# Tuning a minibinder against an MmcQ/YjbR family protein

The target, an MmcQ/YjbR family DNA-binding protein from Rhizobiaceae: MTHDEFAALALSLPGAVESAHFGTRDFRAPRIFATLPAPNRAALNFLPDQQALMGEVYGALFAAIPNKWGTRGWTHLHLKDCPHDVAESALTMAWKNVQPR

The starting design, an 88-residue helical minibinder: SREAERILERLLEAAEEGTAEALKEFMREFQEFIENEVKNPEVKRQLREVYEEMQRFLEKIEATGNEDDLPPEMMMMQEKVEAIMAAQ

Predicted structure:
């Protein structure tokens, strides 16, 4: 999955807008729920139990970010050969976490 | 280099704290590092641009009082600084 394909899925979600900070594309609605830090890697604003679930179900596609942000739930998604429905589900999950109430 | 590794470690520490005050404290150390320890003019120029972007972000945080996006923003800061220092 390319960055533009990932962005299209992210921007399909209600209220989602794209920006860029420090040369990294980010997606917010209104808080940041996803970023594109590298060509083959996205980062997702998961809760810890969502991180555990997606890692259990999809294995190597998802990995906790190896720091305190990963302990809080932030999770890398590997984009190479990532199915569109997997990325869409993950983006919806992260998007839901940043909604008001 | 050792000083580059140290500054990246200090950024990670500030990111883990995730407060505007932690970012401000890092930025003072970062500015000193850029001006005193970075010799390559292009690396110095690029790091100065990152510092200015950090300033604009901090001003936004202070104006809104909203630190919710500090963790993802500081992840992006760290990745950018690492990329600049790795590209020689």
């Amino acid at each position: 999955m390319t960055h533009d394909e990932f962005a299209a899925l992210a921007l399909s979600l209600p209220g989602a807008v794209e920006s860029a900070h420090f040369g990294t594309r980010d997606f917010r609605a209104p808080r940041i729920f996803a970023t594109l830090p590298a060509p083959n890697r996205a980062a997702l604003n998961f809760l810890p139990d969502q991180q555990a679930l997606m890692g259990e179900v999809y294995g190597a596609l998802f990995a906790a970010i190896p720091n305190k942000w990963g302990t809080r739930g932030w999770t890398h998604l590997h984009l190479k050969d990532c199915p569109h429905d997997v990325a869409e589900s993950a983006l919806t999950m992260a998007w839901k976490n940043v909604q008001p109430r | 280099s050792r000083e580059a590794e140290r500054i990246l470690e200090r950024l990670l520490e500030a990111a883990e704290e995730g407060t505007a005050e932690a970012l401000k404290e890092f930025m003072r150390e970062f500015q000193e590092f850029i001006e005193n320890e970075v010799k390559n003019p292009e690396v110095k120029r690029q790091l100065r641009e990152v510092y200015e972007e950090m300033q604009r972000f901090l001003e936004k945080i202070e104006a809104t009082g909203n630190e919710d996006d500090l963790p993802p923003e500081m992840m992006m800061m760290q990745e950018k600084v690492e990329a600049i220092m790795a590209a020689q």

One part of the target site, built from strands and loops, presents His21, Phe22 and Ile32 beside the charged Asp26, Arg28 and Arg31. The other centres on target Trp69 and Trp74, with Lys68 nearby. The binder's helix 4 spans both, joined by helices 1 and 3 and the loop before helix 4.

All structures and binding changes here are computed predictions, not experimental observations. Each variant makes one swap in the baseline, the best binder design so far.

## 1. Position 80

Q: What does arginine in place of Lys80, in helix 4, do?

A: Predicted binding is essentially unchanged, and lysine stays. Both side chains lie against target Phe22, and each offers a hydrocarbon stem with a positive tip, which may make them interchangeable here.

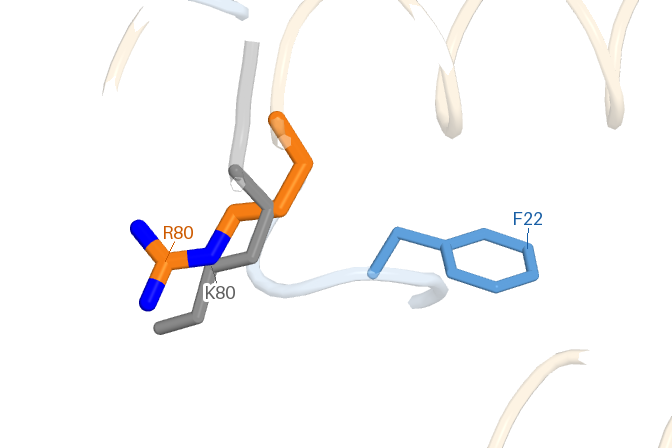
Arginine (orange) in place of binder Lys80 (gray), with target Phe22 (blue). Only one of the repeated predictions is pictured each time, with dashes for its possible hydrogen bonds; only those that persist from model to model count as bonds in the text.

## 2. Position 72

Q: How does methionine in place of Pro72, early in helix 4, fare?

A: It underperforms in silico, so proline remains. The proline ring rests on target Ile32 and Trp74. The variant cannot be placed reliably, so any need for a compact ring here is conjecture.

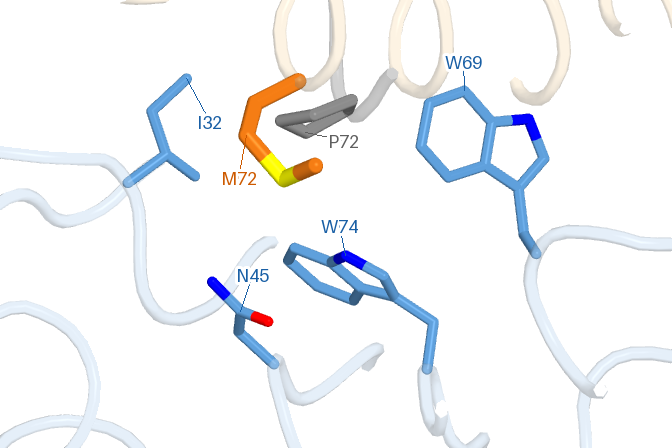
Methionine in place of binder Pro72, with target Ile32, Trp69 and Trp74.

## 3. Position 50

Q: What about alanine in place of Val50, in helix 3?

A: The variant is predicted to bind about as well, and valine is kept. Valine leans on target Phe22 while alanine only grazes it, suggesting that this contact contributes little.

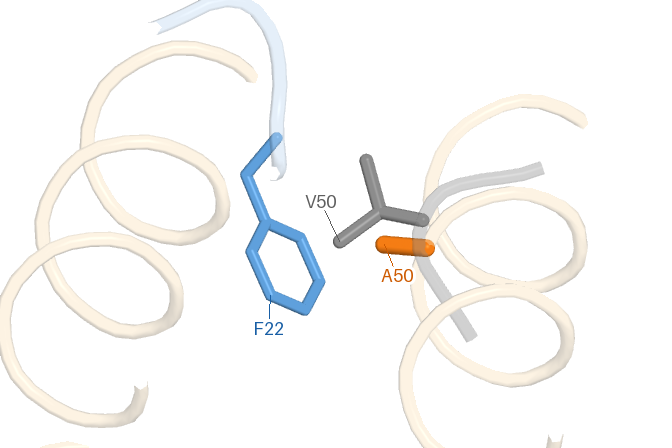
Alanine in place of binder Val50, with target Phe22.

## 4. Position 73

Q: What happens with isoleucine in place of Glu73, in helix 4?

A: Predicted binding is greatly improved, and this becomes the baseline. Glutamate hydrogen-bonds to target His21 and forms a salt bridge with Arg28, but also sits near the negative Asp26. Isoleucine gives up those polar bonds, stays against target His21 and Ile32, and reaches Phe22. Elsewhere, binder Glu16 trades contact with target Lys68 for a salt bridge to Arg72.

Relieving charge repulsion and covering nonpolar surface probably outweigh the lost bonds, especially as a charged group must shed water to enter an interface.

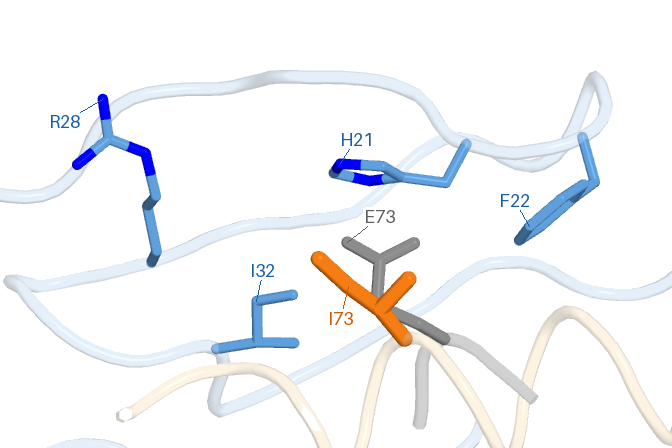
Isoleucine in place of binder Glu73, with target His21, Phe22, Arg28 and Ile32.

## 5. Position 78

Q: What comes of tyrosine in place of Gln78, also in helix 4?

A: This variant is predicted to bind better and is carried forward. Glutamine hydrogen-bonds to target Trp69, whereas tyrosine lies against it. Binder Pro71 also switches from packing against that tryptophan to a backbone hydrogen bond with it. The tryptophan thus gains an aromatic neighbour while still having a polar partner, a plausible source of the gain.

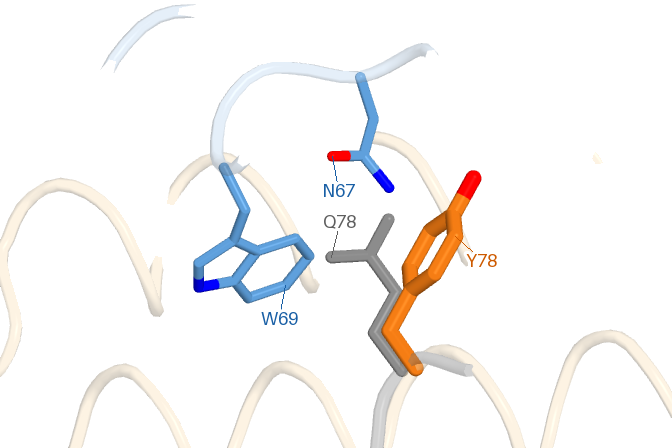
Tyrosine in place of binder Gln78, with target Asn67 and Trp69.

## 6. Position 75

Q: How does isoleucine in place of Met75, in helix 4, compare?

A: Predicted binding is sharply reduced, and methionine stays. Both residues touch target Trp69 and Trp74. Binder Leu12 gains contact with target Asn67, but binder Pro71 loses its hydrogen bond to Trp69. Isoleucine branches right beside the backbone, which may make it an awkward fit against the tryptophans.

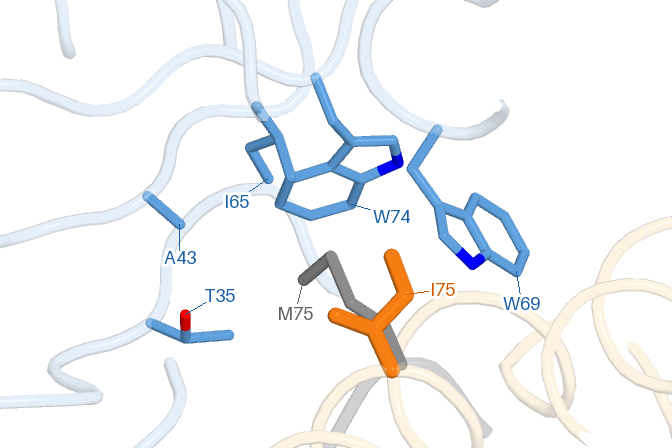
Isoleucine in place of binder Met75, with target Ile65, Trp69 and Trp74.

## 7. Position 75

Q: And phenylalanine in place of Met75?

A: It is expected to be a much weaker binder and is set aside. The ring meets target Ile65 and Trp69 but not Trp74. Binder Leu12 and Tyr78 both leave Trp69, and binder Pro71 touches it without a hydrogen bond. A bulky, rigid ring seems to disturb the arrangement around this tryptophan.

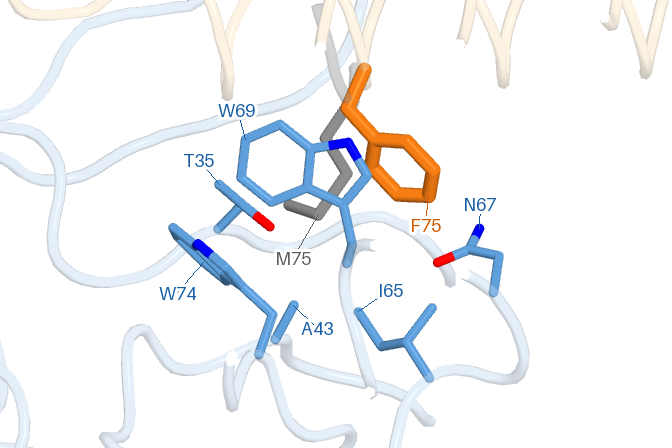
Phenylalanine in place of binder Met75, with target Ile65, Trp69 and Trp74.

## 8. Position 79

Q: What is the effect of tyrosine in place of Glu79, in helix 4?

A: The variant is less likely to bind, by the model, so glutamate remains. Glutamate only brushes target Pro37, and tyrosine skims Pro37, Ile65, Asn67 and His76 without settling on any. Binder Pro71 loses its hydrogen bond to target Trp69, a cost these glancing contacts may not repay.

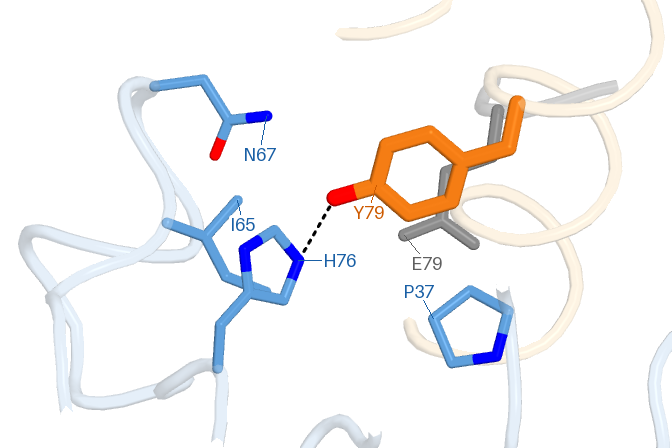
Tyrosine in place of binder Glu79, with target Pro37, Ile65, Asn67 and His76.

## 9. Position 54

Q: What does alanine in place of Met54, in helix 3, do?

A: Predicted binding holds roughly level, and the baseline stands. Even alanine reaches target Phe22, so the long side chain appears dispensable. Binder Glu53 picks up target His21, while binder Asp69 loses touch with target Arg31.

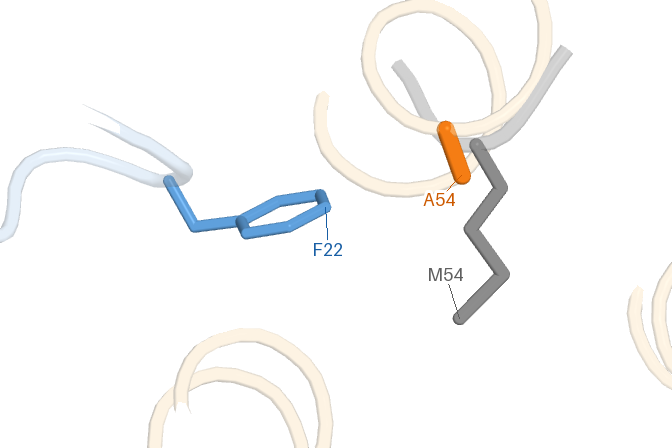
Alanine in place of binder Met54, with target Phe22.

## 10. Position 75

Q: How does tyrosine in place of Met75 fare?

A: It is predicted to bind worse and is dropped. Like phenylalanine, it exchanges target Trp74 for Ile65, while target Trp69 loses binder Leu12, Tyr78 and the Pro71 hydrogen bond. New contacts, from binder Pro71 and Pro72 to Trp69 and from binder Phe57 to target His21, may explain why the penalty is milder.

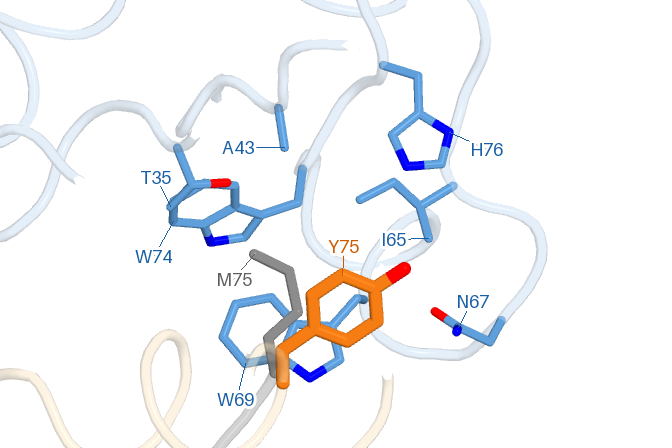
Tyrosine in place of binder Met75, with target Ile65, Trp69 and Trp74.

## 11. Position 69

Q: What about leucine in place of Asp69, in the loop before helix 4?

A: It underperforms badly in silico, so aspartate is retained. Aspartate nestles against target Arg31 and Ile32 and hydrogen-bonds to the Ile32 backbone. Leucine's side chain cannot make that bond and finds no lasting contact, which suggests that aspartate anchors the loop.

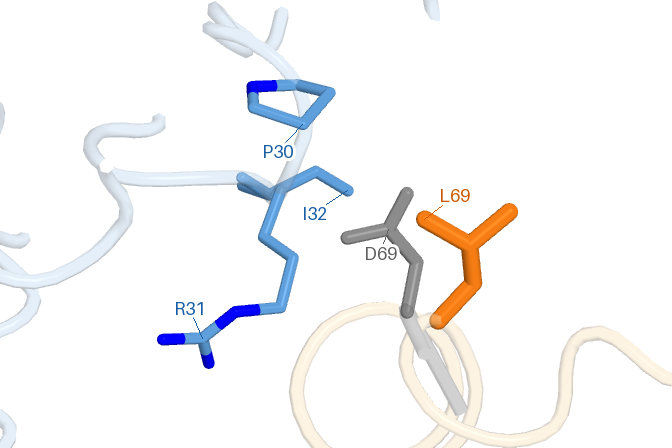
Leucine in place of binder Asp69, with target Pro30, Arg31 and Ile32.

## 12. Position 68

Q: And glutamine in place of Asp68, in the same loop?

A: Predicted binding is about the same, and aspartate stays. Either residue rests on target Arg31, so the negative charge seems unnecessary. Added contacts from binder Glu53 to target His21 and binder Met76 to target Phe22 bring no evident benefit.

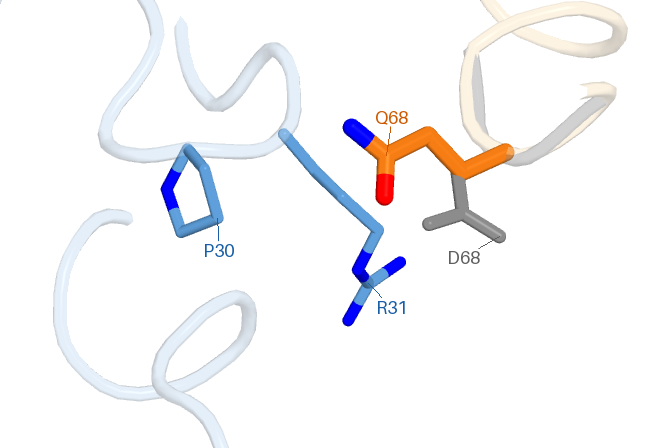
Glutamine in place of binder Asp68, with target Pro30 and Arg31.

## 13. Position 76

Q: What happens with tyrosine in place of Met76, in helix 4?

A: The variant is far less likely to bind, by the model, and is discarded. Methionine lies across target His21, Thr24, Asp26 and Thr35. Tyrosine keeps both threonines, hydrogen-bonds to Thr35 and reaches Pro37, but leaves His21 and Asp26. Although binder Met75 gains target Ile65, binder Tyr78 and Lys80 lose target Trp69 and Phe22, respectively. The ring probably shifts how the helix sits.

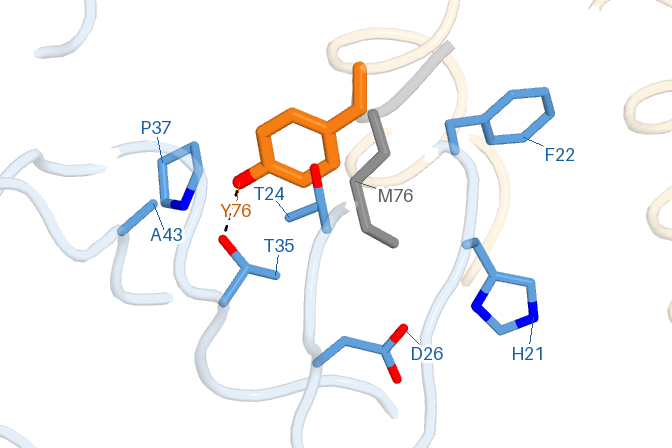
Tyrosine in place of binder Met76, with target His21, Thr24, Asp26, Thr35 and Pro37.

## 14. Position 78

Q: How does valine in place of Tyr78 compare?

A: Predicted binding is reduced, so tyrosine stays. Valine makes no consistent contact with the target, probably being too short to reach Trp69 as tyrosine does. That tryptophan also loses binder Leu12, and binder Pro71 reverts from hydrogen bonding to simple packing.

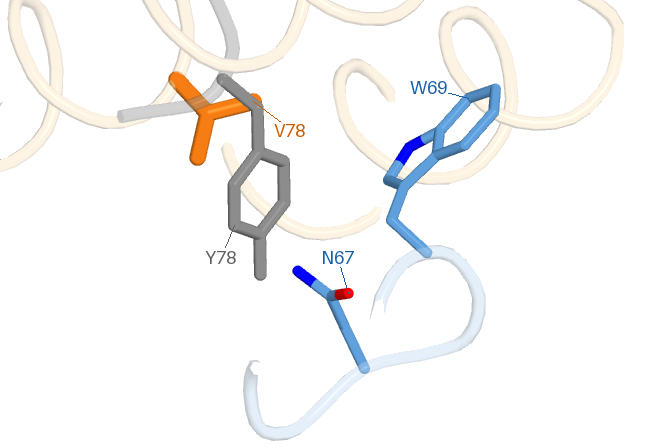
Valine in place of binder Tyr78, with target Asn67 and Trp69.

## 15. Position 73

Q: What comes of methionine in place of Ile73?

A: The two perform about equally in silico, and isoleucine is kept. Methionine covers target His21 and Ile32 and adds Phe22, which isoleucine misses in this baseline. Binder Asp69 trades target Arg31 for a salt bridge with Arg28. Nonpolar character appears to matter more than exact shape at position 73.

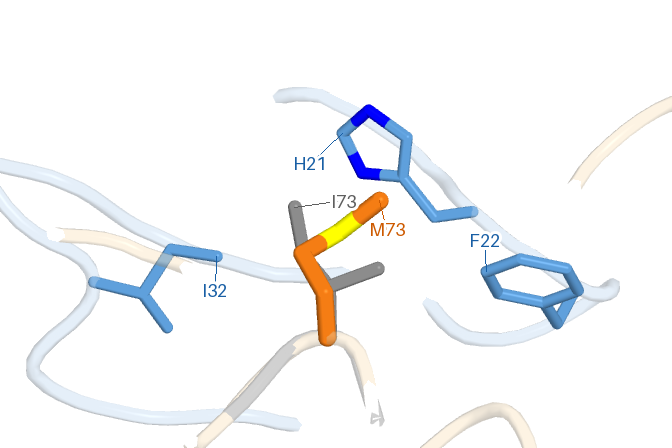
Methionine in place of binder Ile73, with target His21, Phe22 and Ile32.

## 16. Position 76

Q: What does aspartate in place of Met76 do?

A: The variant is predicted to bind much worse, and methionine remains. Aspartate touches and hydrogen-bonds to target His21 but misses Thr24, Asp26 and Thr35. Target Trp69 loses binder Leu12 and the Pro71 hydrogen bond, and target Arg31 loses binder Asp69. Lost packing is a likely cause, perhaps compounded by bringing negative charge toward target Asp26.

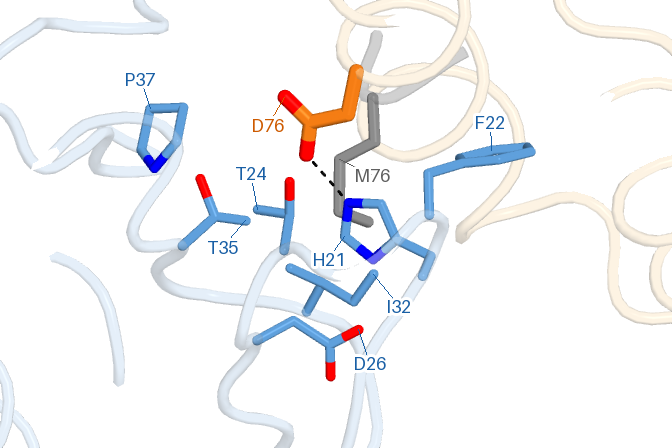
Aspartate in place of binder Met76, with target His21, Thr24, Asp26 and Thr35.

## 17. Position 12

Q: What about glutamate in place of Leu12, in helix 1?

A: It outperforms the baseline in silico and replaces it. Leucine touches only target Trp69. Glutamate preserves that contact, lies against target Lys68 and hydrogen-bonds to its backbone. Its stem apparently does leucine's job while its tip adds a polar bond, and the nearby positive lysine may favor the charge.

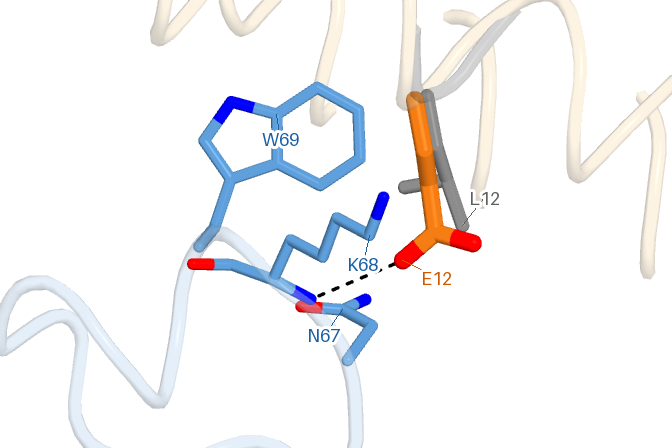
Glutamate in place of binder Leu12, with target Asn67, Lys68 and Trp69.

## 18. Position 75

Q: How does leucine in place of Met75 fare?

A: Predicted binding is practically unchanged, so methionine stays. Leucine holds target Trp69 and Trp74 and adds Ile65. Binder Met74, Met76 and Tyr78 gain target Trp69, Phe22 and Asn67, respectively, while binder Asp69 loses target Arg31. Leucine branches farther from the backbone than isoleucine, which may let it mimic methionine.

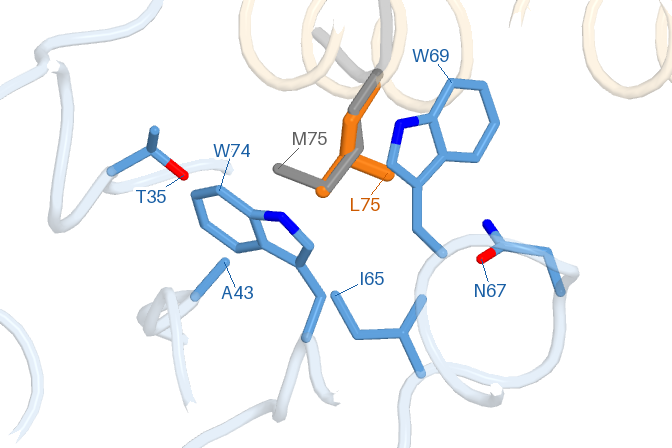
Leucine in place of binder Met75, with target Ile65, Trp69 and Trp74.

## The resulting design

The best design overall: SREAERILERLEEAAEEGTAEALKEFMREFQEFIENEVKNPEVKRQLREVYEEMQRFLEKIEATGNEDDLPPIMMMMYEKVEAIMAAQ

It carries glutamate in place of Leu12, isoleucine in place of Glu73 and tyrosine in place of Gln78. It is expected to be a much stronger binder than the starting design, and its interface is modelled with confidence.

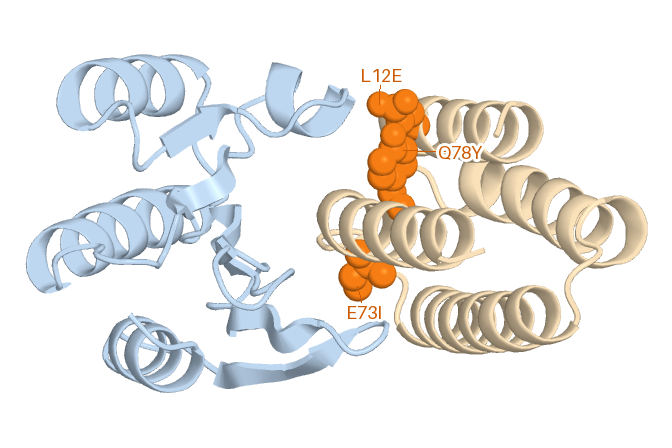
The final complex, with the target pale blue, the binder pale orange and the side chains that differ from the start as orange spheres.

## What this target wants from a binder

The predictions favor a largely nonpolar face on binder helix 4. Position 73 suits isoleucine or methionine against target His21 and Ile32. Position 75 suits methionine or leucine against target Trp69 and Trp74. Binder Met76, stretched over the target's strands, is preferred to both alternatives tried. Tyrosine is favored at 78, beside target Trp69, and proline, more tentatively, at 72.

Around that face, they favor polar side chains that reach the target's backbone: binder Asp69 to target Ile32, and binder Glu12 to target Lys68. Binder positions 50, 54, 68 and 80 each tolerate the one swap tried.

The modelled results argue against acidic residues at binder positions 73 and 76, aromatic rings at 75, 76 and 79, isoleucine at 75, valine at 78 and leucine at 69. Many of these swaps also disturb the contacts around target Trp69, so a new contact is best weighed against what its neighbours lose.